Student: The target is the ChsH2 rubredoxin-like zinc ribbon domain-containing protein from Alcaligenaceae.

Its sequence is: MSIKVSQCCSCGHLVYPARLWCPACGHDQARAAAVEYAELQAWTVLPSRDGAPATVVATVRALPVGPVLVVRLEESPVQAGQRLSLFERDMDGQALPCARVLAEPQT

The starting minibinder is: MRLVLRLWRRLMRRHASPAHAERAAAQMQVFLDEHRPPGPLSRRMRRRQKRAFRRDLRRFAALFGIVSPADLRALDEMTEAYARLLQ

Tutor: All structures and binding outcomes here are computational estimates, and none has been measured.

Student: I'm curious whether the binder change L63F leaves the target bound more firmly.

Tutor: No, far less firmly, by prediction. L63, on the binder's third helix, nestles against target V70, V71, R72, L96 and P97. The mutant can't be placed reliably on the target, so I can only infer that the ring is too bulky.

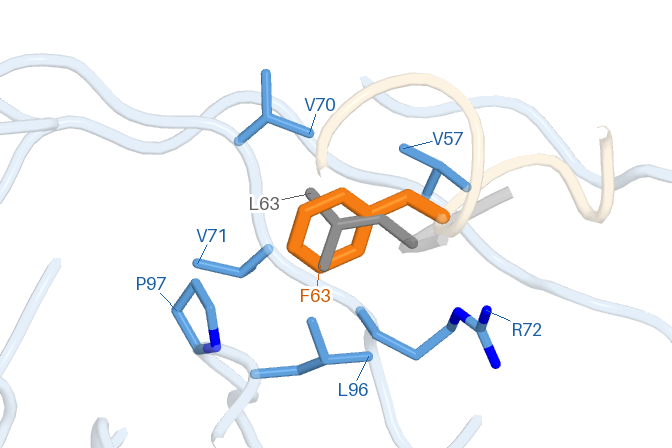
L63F is shown with the old side chain gray, the new one orange, and target residues including V70, R72 and P97 blue. Only one of the repeated predictions is pictured each time, with dashes for its possible hydrogen bonds; the text follows the consensus of the predictions, so the two can differ.

Student: If the binder carried L63Q, would binding get stronger?

Tutor: No, it is predicted to weaken. Glutamine adds a hydrogen bond to the backbone of target R72 but gives up packing against V70, R72 and L96. A polar group seems a poor substitute for leucine in this largely hydrophobic patch.

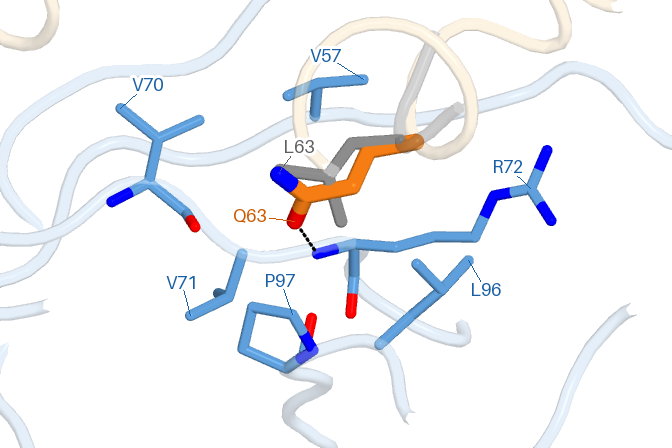
L63Q is shown among target V70, V71, R72, L96 and P97.

Student: Estimate whether E34T with R48D improves, impairs or maintains binding.

Tutor: It likely improves it. On helix 2, threonine keeps glutamate's contacts with target V15 and R19 and adds packing against R19. On helix 3, D48 largely gives up arginine's contact with target L20. Elsewhere, binder Q49 gains a hydrogen bond and D56 a salt bridge, both to target R19. Better engagement of that arginine may explain the gain, though neither change can be credited alone. Both enter the parent sequence.

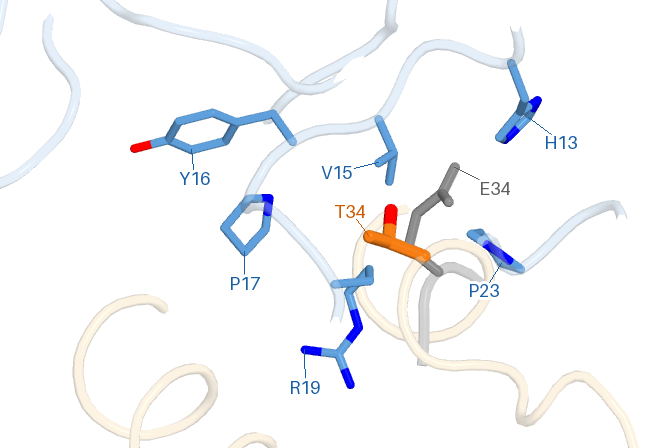
E34T is shown near target V15, P17 and R19.

Student: Does D48I with R59Q hold the target more firmly than the new parent sequence does?

Tutor: No, less firmly in the model. Isoleucine restores packing against target L20, and glutamine, also on helix 3, keeps arginine's hydrogen bond to the backbone of target A95. These contacts don't account for the decline.

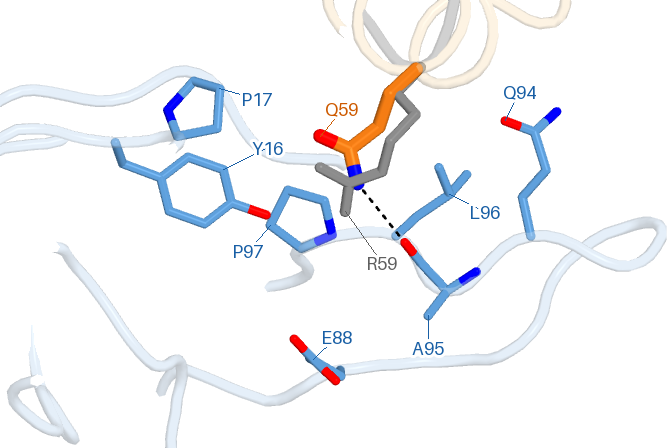
R59Q is shown near target Y16, E88 and A95.

Student: Would M45V with A62W strengthen binding?

Tutor: No, we'd expect it to weaken. Both lie on helix 3. Tryptophan keeps alanine's contacts and also reaches target M91, but the short valine only grazes target W21, where methionine rests. Either that loss or the added bulk could be responsible.

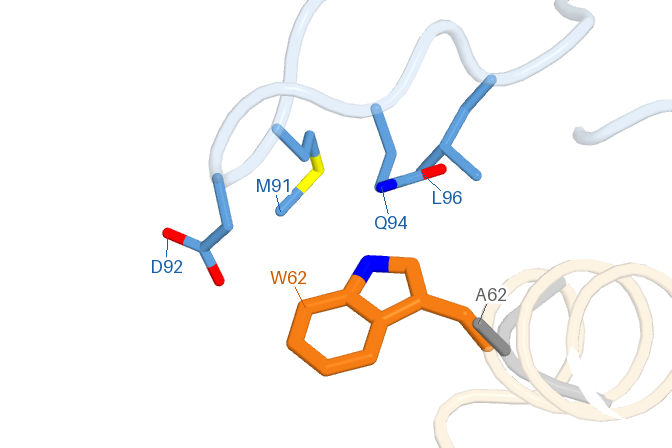
A62W is shown beside target M91 and L96.

Student: What is your estimate for Q49V with F64I?

Tutor: It likely impairs binding severely. On helix 3, valine still touches target W21 but cannot make glutamine's hydrogen bond to R19. Isoleucine meets target L46 and V57, as phenylalanine does. Over on helix 2, binder Q27 loses its hydrogen bonds to target T44 and T59, suggesting that the pair disturbs how the binder sits.

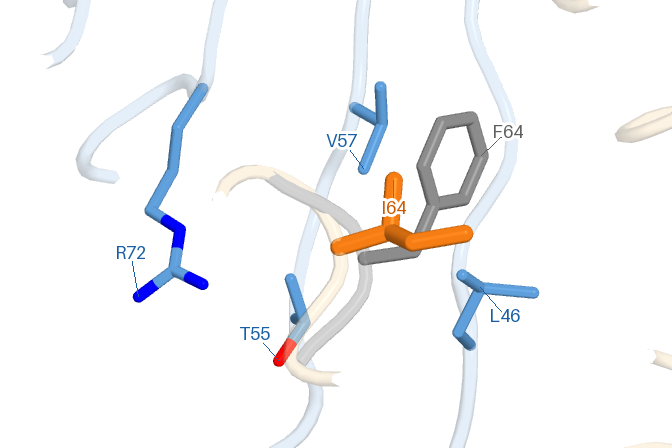
F64I is shown beside target L46 and V57.

Student: I'd like to know whether D56Q with L63P gives a firmer hold.

Tutor: No, the predicted hold is far weaker, with no dependable bound structure. In the parent sequence, D56 pairs with target R19 and L63 fills the patch around target V70. Removing the charge and putting proline into helix 3 could plausibly undo both.

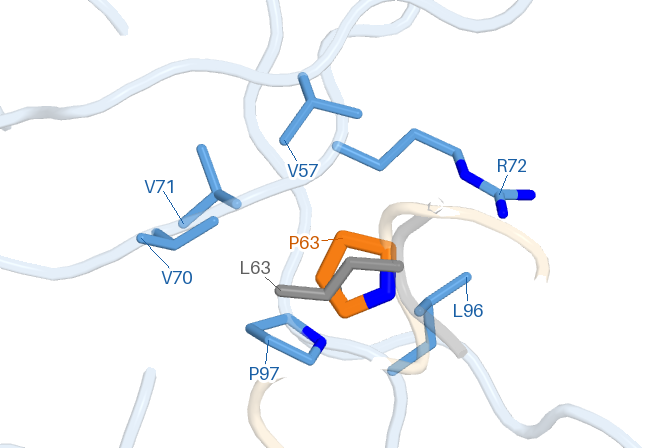
L63P is shown with target V70, R72 and L96.

Student: If the binder carried H35F and Q49G, would binding get stronger?

Tutor: No, computed binding stays about the same, and the parent sequence stands. Phenylalanine, at the end of helix 2, still lies against target R19, but both changes remove hydrogen bonds to that residue. Binder T34 gains one, which may compensate.

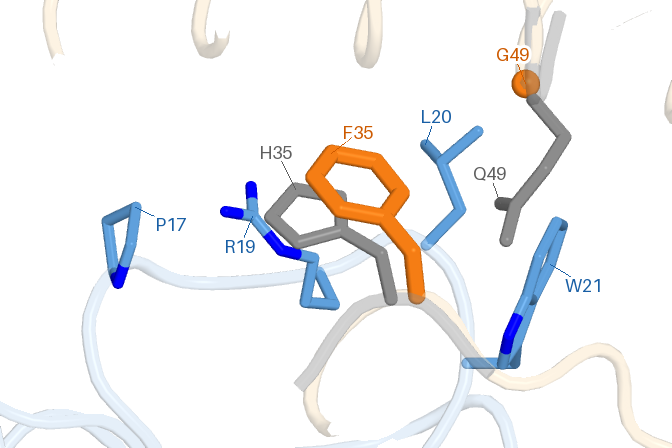
H35F and Q49G are shown with target P17, R19, L20 and W21.

Student: Estimate the effect of H20R with P37V.

Tutor: Binding likely improves. On helix 2, arginine keeps histidine's hydrogen bond to the backbone of target V45, while its packing moves from V45 to P47. Binder R23 also settles against target T44. Position 37, in a binder loop, makes no consistent contact before or after. Arginine's reach may help, but so might an altered loop. Both changes are carried forward.

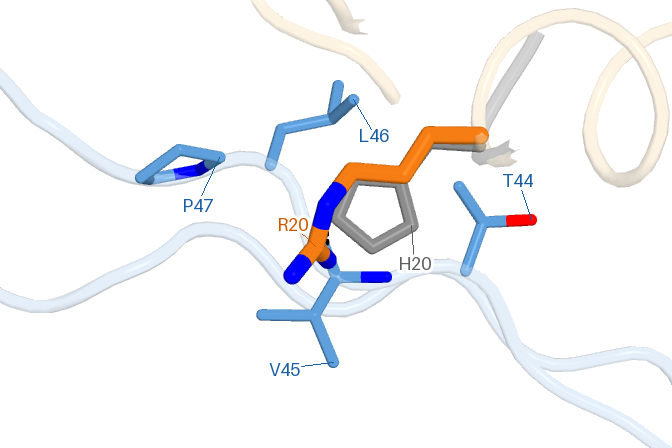
H20R is shown alongside target T44, V45, L46 and P47.

Student: Does D48Q with R59Y leave the target more firmly bound?

Tutor: No, less firmly, according to the prediction. Position 48 still only brushes target L20. Tyrosine leans on target P97 but loses arginine's hydrogen bond to the A95 backbone, and binder Q49 loses its bond to target R19. The new packing may not repay those losses.

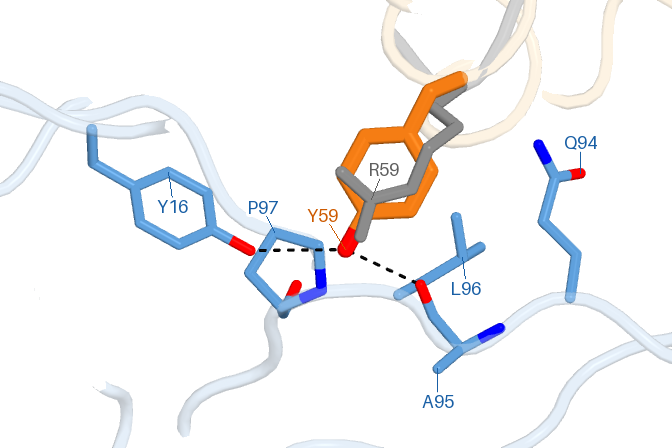
R59Y is shown near target Y16, A95 and P97.

Student: Would binding get stronger with H15W and Q27L?

Tutor: No, it weakens in the model. Tryptophan, on helix 1, picks up contact with target R49. Leucine still packs against target V57 and V70, but cannot reproduce glutamine's hydrogen bonds to T44, T59 and the V57 backbone. Those polar groups probably need a polar partner, although the tryptophan could also contribute.

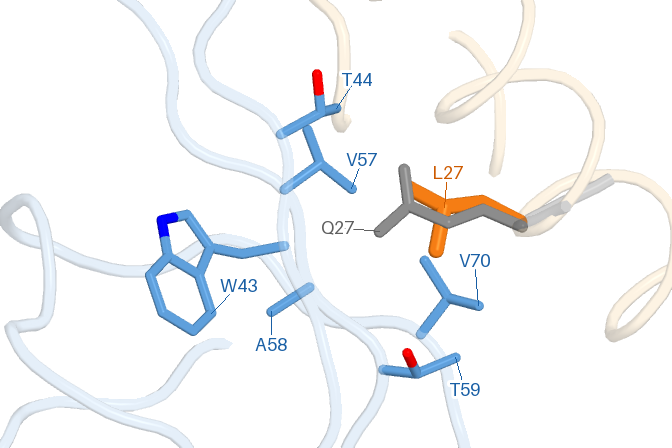
Q27L is shown among target T44, V57, T59 and V70.

Student: Does L41Y with D48S improve, impair or maintain binding?

Tutor: It likely maintains it, and neither change is kept. In the binder's loop, tyrosine loses leucine's contact with target W21, and P38 lets go of it too. Serine 48 now touches that ring, perhaps offsetting the loss.

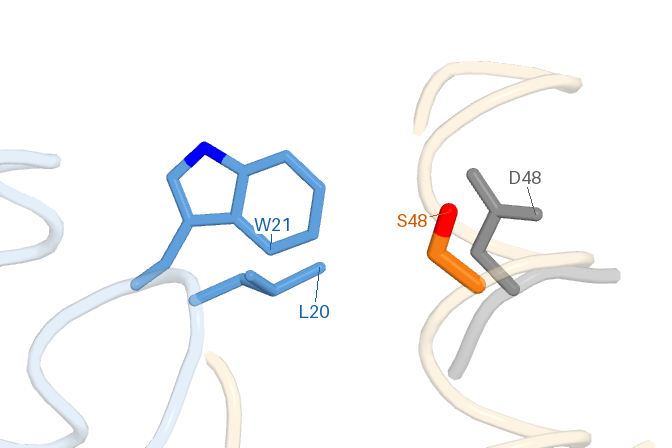
D48S is shown beside target L20 and W21.

Student: I'm curious whether L63F, made in the current parent sequence, gives a firmer hold.

Tutor: No, the predicted hold is again much weaker. This time the ring can be placed, against target V57, V70, V71, L96 and P97, but leucine's packing and backbone hydrogen bond with target R72 are gone. Binder R23, Q27 and T34 lose contacts too, as though accommodating the ring displaces helix 2.

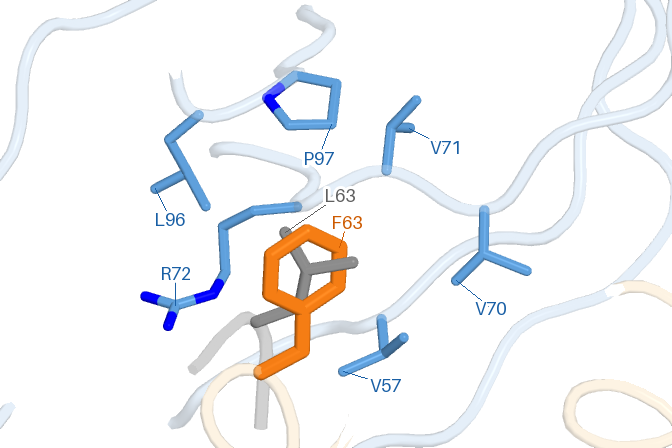
L63F is shown among target V57, V70, R72 and L96.

Student: If the binder carried Q27F and D56Y, would it bind more strongly?

Tutor: No, binding is expected to weaken sharply. Phenylalanine spreads over the target strands around T44 and T59 but makes none of glutamine's hydrogen bonds. Tyrosine trades the salt bridge with target R19 for a bond to the A18 backbone. Broader contact apparently cannot replace well-matched polar interactions.

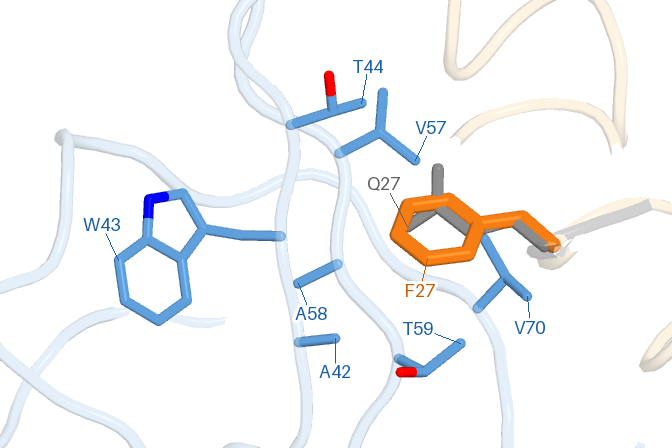
Q27F is shown against target W43, T44, V57 and T59.

Student: How would you estimate D33E with D56N?

Tutor: It likely impairs binding. Position 33, on helix 2, has little contact with the target either way. Asparagine resembles aspartate in shape and bonds to the backbone of target A18, but the salt bridge to R19 disappears. That points toward the charge at 56 mattering, without isolating it.

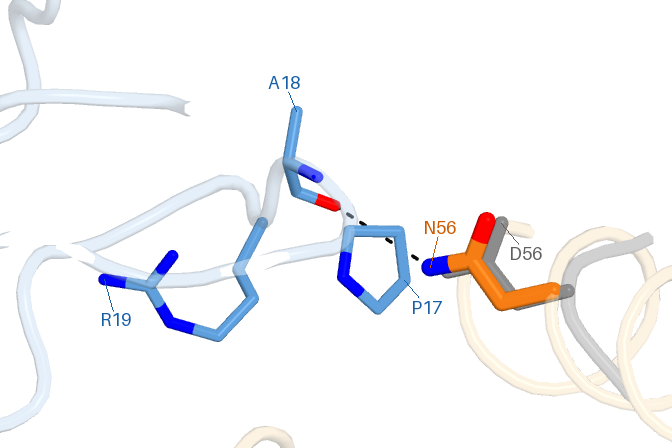
D56N is shown near target P17, A18 and R19.

Student: Does H35M leave the target bound more firmly than the parent sequence does?

Tutor: Yes, more firmly by prediction, so it is kept. Methionine lies against target R19, giving up histidine's hydrogen bond there and its contact with P17. Binder Q49 also loses its bond to target R19, while binder T34 gains one and D56 adds packing. A flexible nonpolar chain may let its neighbours fit better around the arginine.

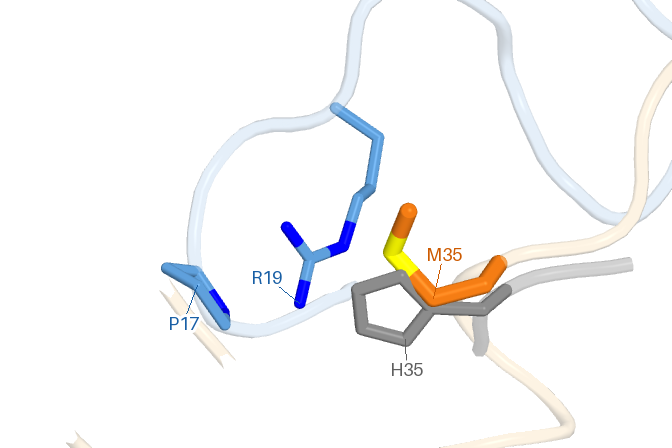
H35M is shown beside target P17 and R19.

Student: Which design comes out best overall?

Tutor: The one carrying H20R, E34T, H35M, P37V and R48D. Its interface is modelled with confidence, and its predicted binding is far better than the starting design's.

Its sequence is: MRLVLRLWRRLMRRHASPARAERAAAQMQVFLDTMRVPGPLSRRMRRDQKRAFRRDLRRFAALFGIVSPADLRALDEMTEAYARLLQ

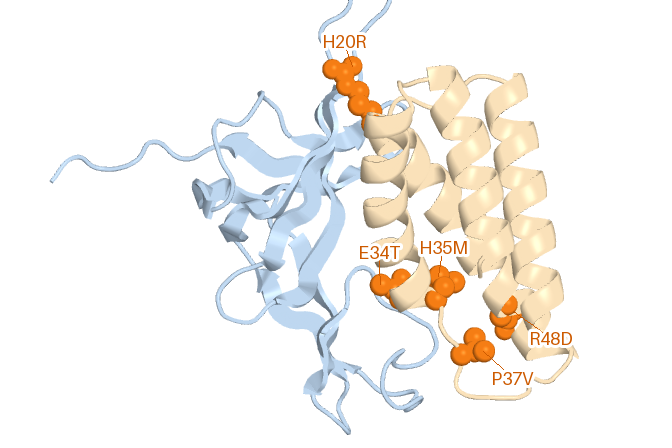
The final complex is shown with the target pale blue, the binder pale orange, and side chains that differ from the start as orange spheres.

Student: What does this target want from a binder?

Tutor: Along the target's strands, the predictions favor leucine at binder position 63, fitted against target V70, V71, R72, L96 and P97. Beside it, binder F60 covers target V70, and F64 covers target L46 and V57. They also favor hydrogen bonding side chains: glutamine at 27 for target T44, T59 and the V57 backbone, and arginines at 20 and 59 for the backbones of target V45 and A95.

In the target's loop, R19 is best served by aspartate at binder position 56, threonine at 34 and methionine at 35. Target W21 is covered by mostly nonpolar binder residues, including P38, L41 and M45, though positions 41, 48 and 49 tolerate some variation.

The predictions argue most directly against an aromatic or polar residue at 63. From paired changes, and so less certainly, they also discourage proline there, hydrophobic replacements at 27 and losing the negative charge at 56, even when the replacement adds contacts of its own.